# Fitting a nanobody to a carboxypeptidase regulatory-like domain

How does a binder cover exposed hydrophobic side chains without stranding the charges beside them? This site, on a carboxypeptidase regulatory-like domain-containing protein from a Myxococcales bacterium, mixes aromatic rings, prolines and an isoleucine with acidic groups that are costly to remove from water. All structures and effects described here were computed, and none was measured.

Target sequence: MHQPLRVVRAWLIGCCVATTLAACTTPVTPILPPLTISTPDVNGDVSITGDADAEAIVFGYNEMRGTGVITTADAVGRYQLVLGADVGDDISVWQRIGTHDGPPRIVTVPGP

Starting nanobody: EVQLVESGGGLVQAGGSLRLSCVASGITLSGKPLAWYRQPPGNERDWVATILPRSTLYADSVKGRFTVSRDNAKNTLYLQMNSLEPEDTATYYCWDYKSDIWGQGTLVTVSS

The two are predicted to dock like this:
Amino acid sequence: MHQPLRVVRAWLIGCCVATTLAACTTPVTPILPPLTISTPDVNGDVSITGDADAEAIVFGYNEMRGTGVITTADAVGRYQLVLGADVGDDISVWQRIGTHDGPPRIVTVPGP
Amino acid sequence: EVQLVESGGGLVQAGGSLRLSCVASGITLSGKPLAWYRQPPGNERDWVATILPRSTLYADSVKGRFTVSRDNAKNTLYLQMNSLEPEDTATYYCWDYKSDIWGQGTLVTVSS
């Protein structure tokens, strides 16, 4: 099966892949680079900071609590998420560029 | 010893459907973050989908066509693949985020 015409238009951003010839590919949102996570503060909040694509939406989701926050990375790709978590909670963190989610990183809230 | 074993791959016509299984031993899959990746012939391994305790994320190229699920009683992760395209031809791997263990893969070939 070949891709439909609407997919070709959506792929204009992603066409021009490989060494010498353009190939139409689906846009790929990359995994976030390694991030920094704090221990919980006196209010029970952790801070996650790192780099994303400029102005990407960055998600942080506490898998143990079922709660999450979002932010927008700045013009140079910096972001900070602040969310409630306990030591040992797993937090999934990923970016969305446009409508395209990338693979999550999973980090465990560190202890003191 | 932790092992992940994929199965269900094979030859299928474009537009067809296939369900892959990933059976775990040595660990319990319930509540754990797990992923499907694929490696097209001669290419690098690409992210397909991630299932988290409370959420599921998909690569844009498979969104709407593939569904990941788990069966806790069978300790098995599934990938339901519908509307298959020749570009879906790859060896499919399951991956456990916490143990960093990969399965050996199952080959899916989609013919036009």
């Amino acid at each position: 099966m070949h891709q439909p015409l609407r997919v070709v238009r959506a792929w204009l951003i992603g066409c021009c892949v490989a060494t010498t010839l353009a190939a139409c590919t689906t846009p790929v949102t990359p995994i976030l680079p390694p991030l920094t996570i704090s221990t919980p503060d006196v209010n029970g909040d952790v801070s996650i900071t790192g780099d994303a694509d400029a102005e990407a939406i960055v998600f942080g989701y506490n898998e143990m609590r079922g709660t999450g926050v979002i932010t927008t990375a700045d013009a140079v790709g910096r972001y900070q998420l602040v969310l409630g978590a306990d030591v040992g909670d797993d937090i999934s963190v990923w970016q969305r560029i446009g409508t395209h989610d990338g693979p999550p990183r999973i980090v465990t809230v560190p202890g003191p | 010893e932790v092992q992940l074993v994929e199965s269900g791959g094979g030859l299928v016509q474009a537009g067809g459907s296939l369900r892959l299984s990933c059976v775990a031993s040595g660990i319990t899959l319930s509540g754990k973050p797990l992923a499907w990746y694929r490696q097209p012939p001669g290419n690098e391994r690409d992210w397909v989908a991630t299932i988290l305790p409370r959420s599921t994320l998909y690569a844009d190229s498979v969104k709407g066509r593939f569904t990941v699920s788990r069966d806790n009683a069978k300790n098995t992760l599934y990938l339901q693949m519908n509307s298959l395209e020749p570009e879906d031809t790859a060896t499919y791997y399951c991956w456990d985020y916490k143990s960093d263990i990969w399965g050996q893969g199952t080959l899916v070939t989609v013919s036009s």

Numbering runs sequentially along each chain, without an antibody scheme. Initially, the binder's CDR2 lay across target Y61, E63, W94 and P104, while CDR3 reached target D90, I106 and T108. Each round edited the parent sequence, meaning the best design so far.

## Round 1: L52F/L57E

L52F/L57E was expected to weaken binding greatly. In CDR2, L52 had rested against target E63 and I106, and L57 against target W94 and P104. The variant could not be placed reliably; added bulk or a carboxylate on a nonpolar patch may explain why.

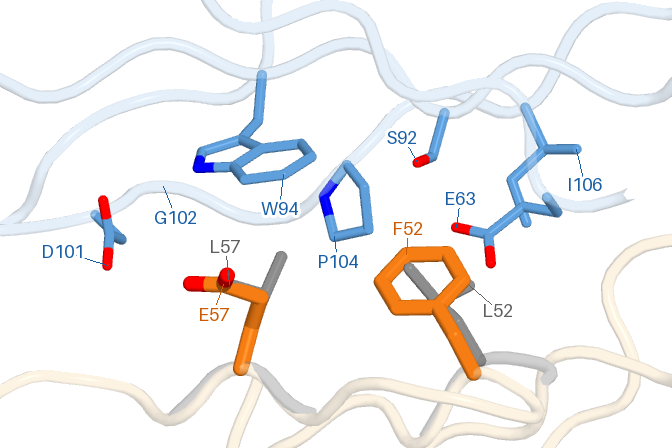
L52F/L57E overlaid on the parent pose near target E63, W94, P104 and I106, with old side chains gray, new ones orange and target residues blue. The close-ups each come from a single predicted structure, whose polar contacts are dashed; the text follows the consensus of the predictions, so the two can differ.

## Round 2: L57I/Y97R

Once L57I/Y97R was in the sequence, predicted affinity was lower, and the pose was uncertain. Isoleucine moved the branch point of the side chain facing target W94 and P104, while arginine replaced a CDR3 ring lying on target I106. Either could have loosened the packing.

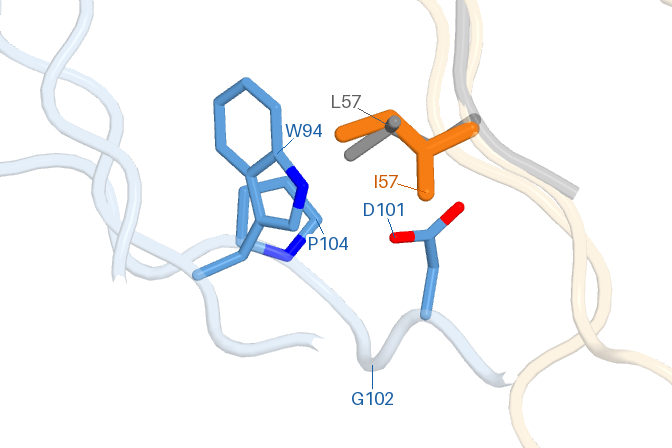
L57I beside target W94 and P104.

## Round 3: R54D/Y97K

With R54D/Y97K on the binder, modelled affinity fell far below the parent sequence's. Binder R54 had touched target Y61, R65 and G66 and hydrogen-bonded with target E63. No dependable pose emerged, but aspartate might repel E63, and lysine lacked the ring that had covered target I106.

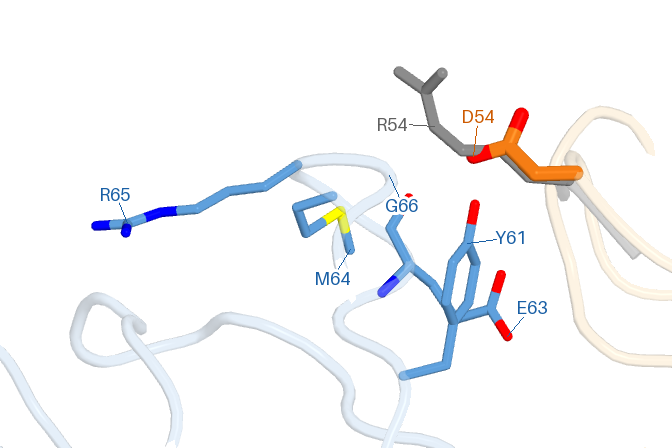
R54D overlaid on the parent pose near target Y61, E63 and R65.

## Round 4: Y58I/Y97F

Y58I/Y97F was predicted to weaken binding sharply, leaving no clear pose. Binder Y58 had made no stable target contact, and position 97 lost only a hydroxyl, so the contacts did not explain this result.

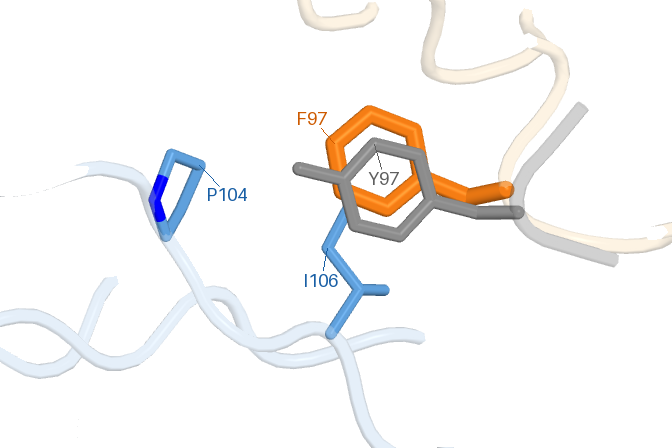
Y97F beside target P104 and I106.

## Round 5: L52R/R54N

Once L52R/R54N was introduced, computed affinity was lower and the placement unreliable. Arginine brought charge where leucine had met target I106, and asparagine may have been too short to follow the target's E63–G66 loop.

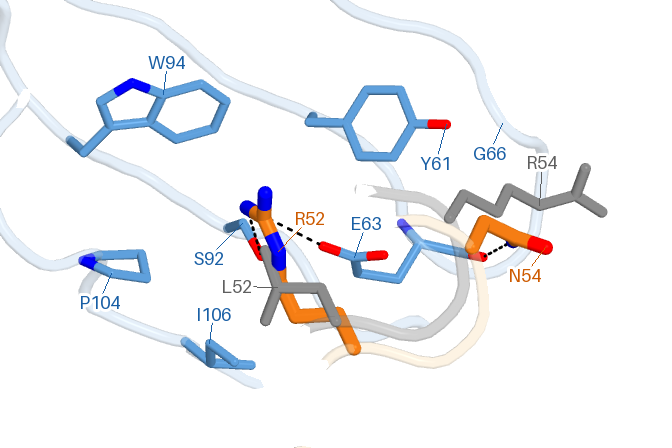
L52R/R54N near target Y61, E63 and I106.

## Round 6: P53G/R54D

For variant P53G/R54D, predicted affinity decreased steeply. Both original residues had contacted target E63, and their replacements gave no trustworthy pose. Glycine may have made CDR2 too flexible, while aspartate again set acid beside acid.

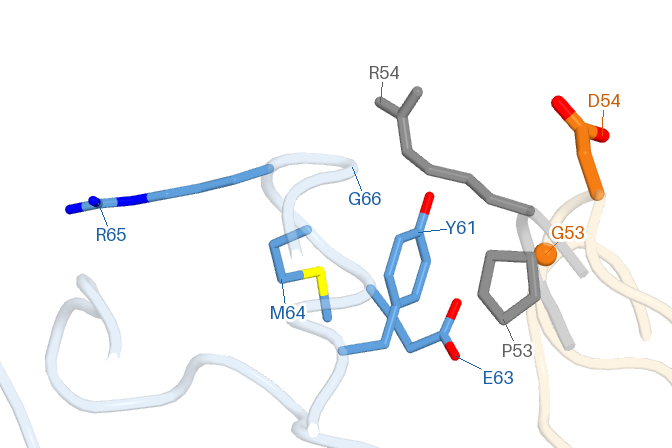
P53G/R54D overlaid on the parent pose near target Y61 and E63.

## Round 7: T50P

T50P was expected to weaken binding severely. Binder T50 had sat against target P104. Proline restricts the backbone and removes its amide hydrogen, so it may have distorted the base of CDR2, although the pose was too uncertain to tell.

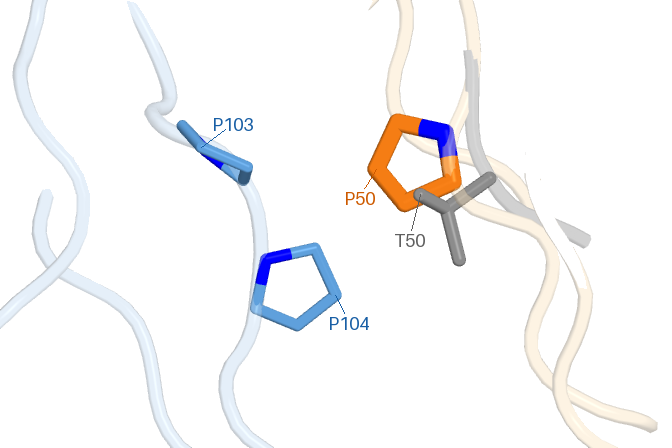
T50P overlaid on the parent pose near target P103 and P104.

## Round 8: T50S/L57E

With T50S/L57E in place, modelled affinity was much lower and no pose was convincing. Serine removed a methyl group near target P104, and glutamate again brought charge toward target W94. Both plausibly eroded nonpolar contact. The starting design remained the parent sequence.

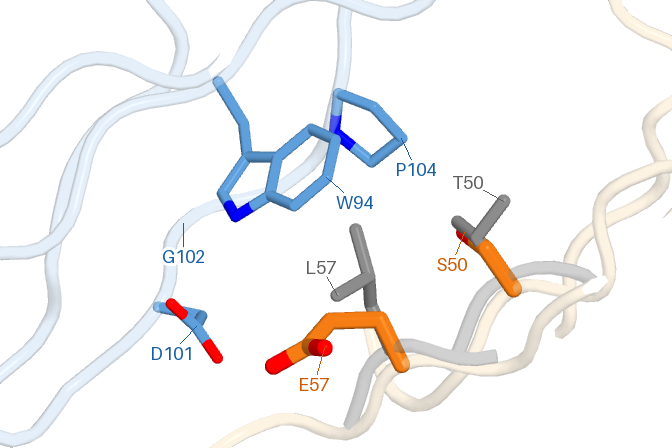
T50S/L57E overlaid on the parent pose near target W94 and P104.

## Round 9: S55F/K98R

With S55F/K98R on the binder, predicted affinity increased, and both edits were carried forward. In CDR2, S55 had only grazed target Y61 and E63, whereas F55 packed against target Y61 and W94. In CDR3, R98 kept the salt bridge to target D90 but lost lysine's hydrogen bond to target T108.

The pose shifted: binder L52 left target I106, and binder R54 traded its hydrogen bonds with target E63 for one with Y61. Aromatic packing was a plausible source of the gain, though neither edit was tested alone.

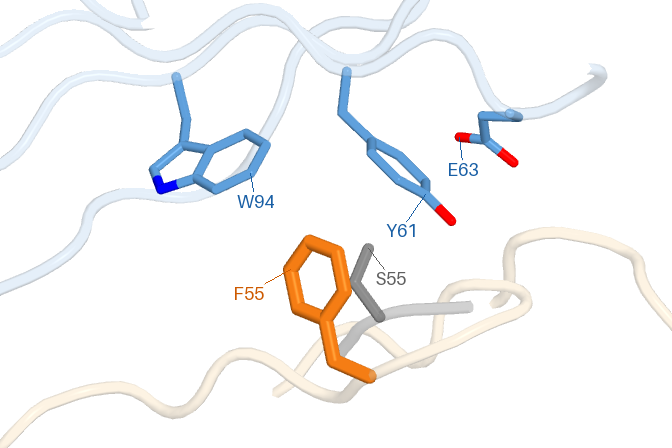
S55F beside target Y61, E63 and W94.

## Round 10: L57M

L57M was expected to improve binding, and it was kept. Methionine touched the same target residues as leucine: W94, D101 and P104. Its flexible, unbranched chain may have fitted them more closely. Meanwhile, binder R54 switched its hydrogen bonding from target Y61 to the backbone of target E63 and M64.

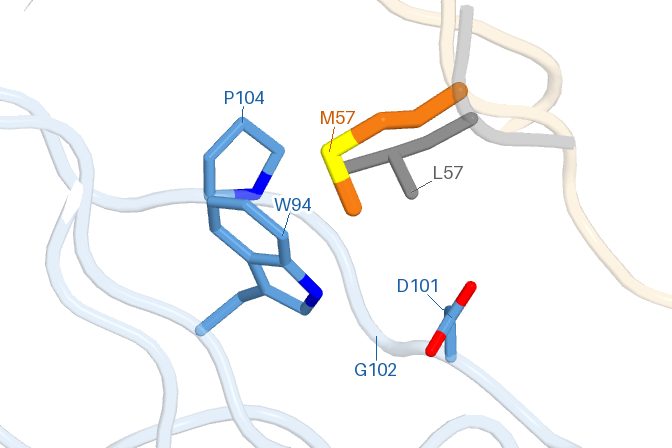
L57M beside target W94, D101 and P104.

## Round 11: P53L/R54M/F55T/Y97P

Once P53L/R54M/F55T/Y97P was in the sequence, computed affinity was far lower. In a shifted pose, L53 gained a backbone hydrogen bond to target E63. However, M54 lost the bonds to the target's E63 and M64 backbone, T55 lost contact with target Y61 and W94, and P97 lacked tyrosine's bond to the target's P104 backbone. These losses probably outweighed the gain.

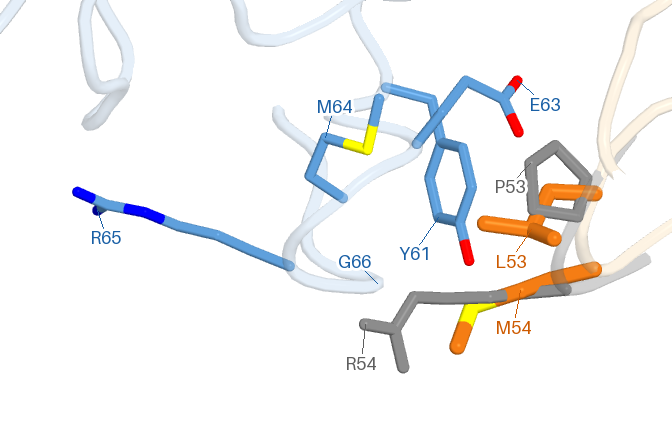
P53L/R54M near target Y61, E63 and M64.

## Round 12: P33Q/P53L/R98K/D100E

For variant P33Q/P53L/R98K/D100E, predicted affinity rose, making it the parent sequence. In CDR1, Q33 kept proline's contact with target I106, reached target E63 and hydrogen-bonded to target D90. L53 packed against target E63 and M64 and again bonded to E63 through its backbone, plausibly using the amide hydrogen that proline lacks.

K98 retained the salt bridge to target D90, binder E100 made no lasting contact, and binder Y97 lost its bond to target P104. No single edit could be credited.

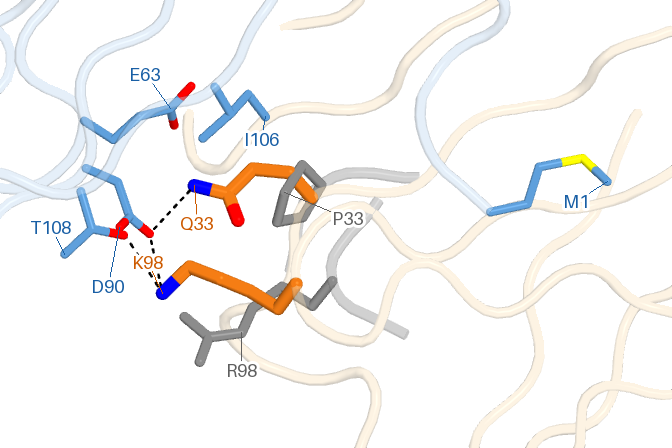
P33Q/R98K near target E63, D90, I106 and T108.

## Round 13: Q33K/T50L

Q33K/T50L was predicted to weaken binding greatly, and no reliable pose was found. Lysine replaced the amide that had bonded to target D90, while leucine may have crowded target P104. Adding positive charge near the target's acids was not enough in this pairing.

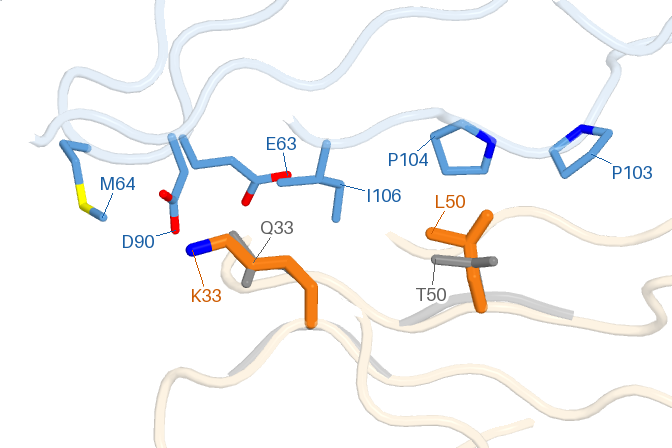
Q33K/T50L overlaid on the parent pose near target E63, D90 and P104.

## Round 14: T50V/W95I

Once T50V/W95I was introduced, modelled affinity was higher, and both edits were retained. Valine kept threonine's shape and its contact with target P104, but exchanged a hydroxyl for a methyl, which may suit that nonpolar ring. In CDR3, W95 had only brushed target Q3, and I95 made no persistent contact.

As the pose shifted, binder L52 reached target P104, binder Y97 regained its bond to that residue's backbone, and binder K98 settled against target D90. Either edit could have caused this.

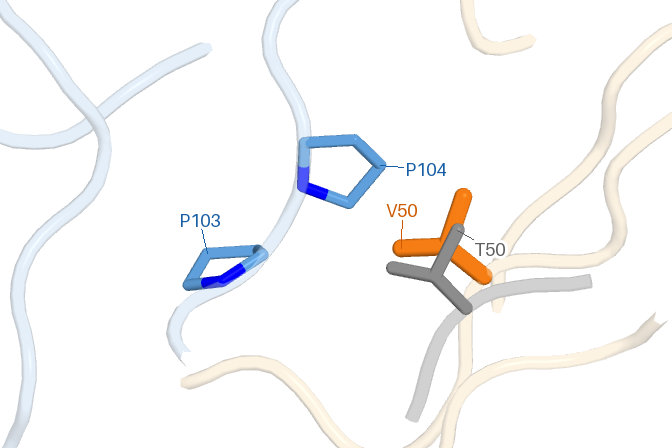
T50V beside target P103 and P104.

## Round 15: L52E

With L52E on the binder, predicted affinity dropped far below the parent sequence's, with no credible pose. Leucine had contacted target E63, P104 and I106. Glutamate there would probably pay twice, shedding water against nonpolar residues and facing a like charge.

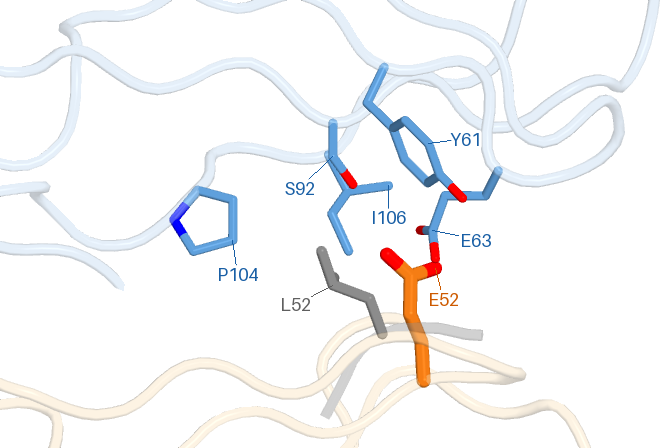
L52E overlaid on the parent pose near target E63, P104 and I106.

## Round 16: L52Y/L53E/Y97D/K98Q

L52Y/L53E/Y97D/K98Q was expected to weaken binding drastically. The pose was unresolved, but the possible causes were many: extra bulk at 52, an acid beside target E63, no ring over target P104 and I106, and no charge to pair with target D90.

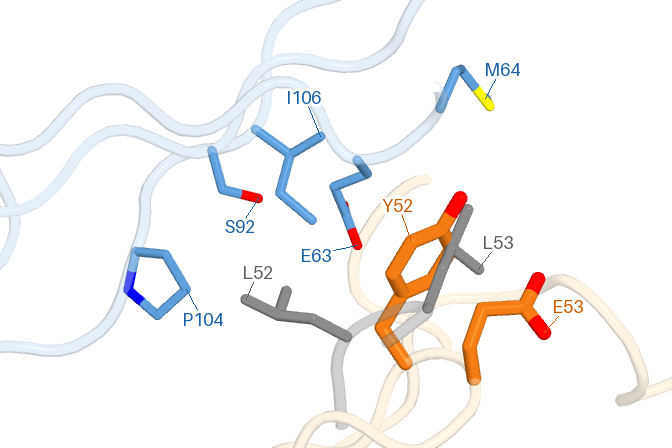
L52Y/L53E overlaid on the parent pose near target E63, M64 and I106.

## Round 17: F55Y/Y97R

With F55Y/Y97R in place, computed affinity was much lower. Y55 lost phenylalanine's contact with target Y61. R97 still touched target I106 and bonded to the target's P104 backbone, but no longer packed against P104. Binder L52 and R54 also parted from target P104 and Y61, respectively, suggesting a wider loosening.

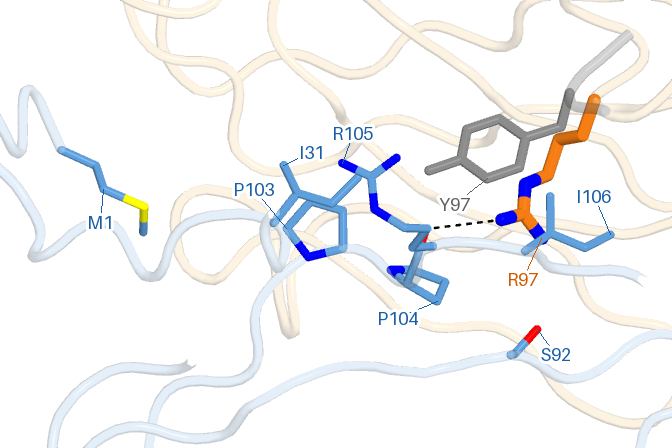
Y97R near target P104, R105 and I106.

## Round 18: L52Y/L53T/R54L/M57Y

For variant L52Y/L53T/R54L/M57Y, predicted affinity decreased sharply, and the placement was doubtful. The tyrosines may have crowded target I106 and W94, threonine offered less surface to target M64, and leucine's side chain could not reproduce arginine's hydrogen bonding.

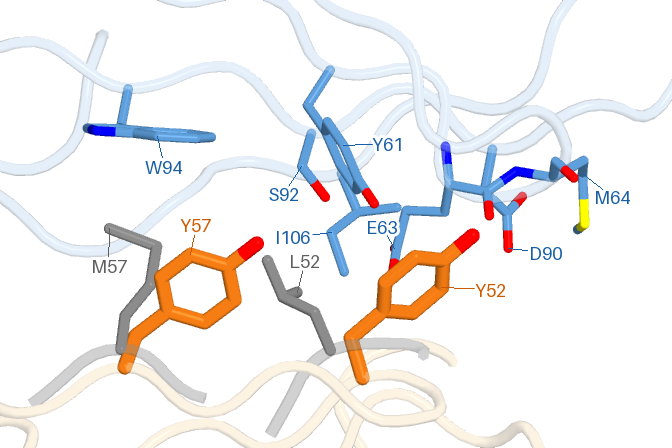
L52Y/M57Y overlaid on the parent pose near target E63, W94 and I106.

## The resulting design

The best design came from round 14 and was predicted to bind far better than the start, with a confidently modelled interface. It carried P33Q/T50V/P53L/S55F/L57M/W95I/D100E, position 98 having returned to lysine.

Final sequence: EVQLVESGGGLVQAGGSLRLSCVASGITLSGKQLAWYRQPPGNERDWVAVILLRFTMYADSVKGRFTVSRDNAKNTLYLQMNSLEPEDTATYYCIDYKSEIWGQGTLVTVSS

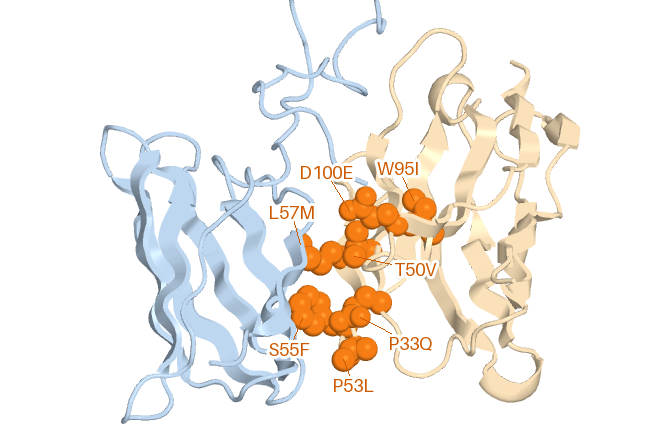
The final complex, with the target pale blue, the binder pale orange and side chains that differ from the start as orange spheres.

## What this target wants

The predictions favored a largely nonpolar CDR2: compact V50 on target P104, L52 on target P104 and I106, L53 on target E63 and M64, aromatic F55 on target Y61, and flexible M57 on target W94. Binder Y97 and framework W47 extended this cover along target residues G102 to I106.

Around that core, they favored polar partners: Q33 for target E63 and D90, R54 for the target's E63 and M64 backbone, and a positive residue at 98 for target D90. Framework D60 bonded to target H100 but, like W47, was never varied.

The clearest changes to avoid, each tested alone, were proline at binder position 50 and glutamate at 52. Acids at 53, 54 or 57, aromatic rings at 52, and every replacement of R54 or Y97 were also disfavored, though only in combination with other edits.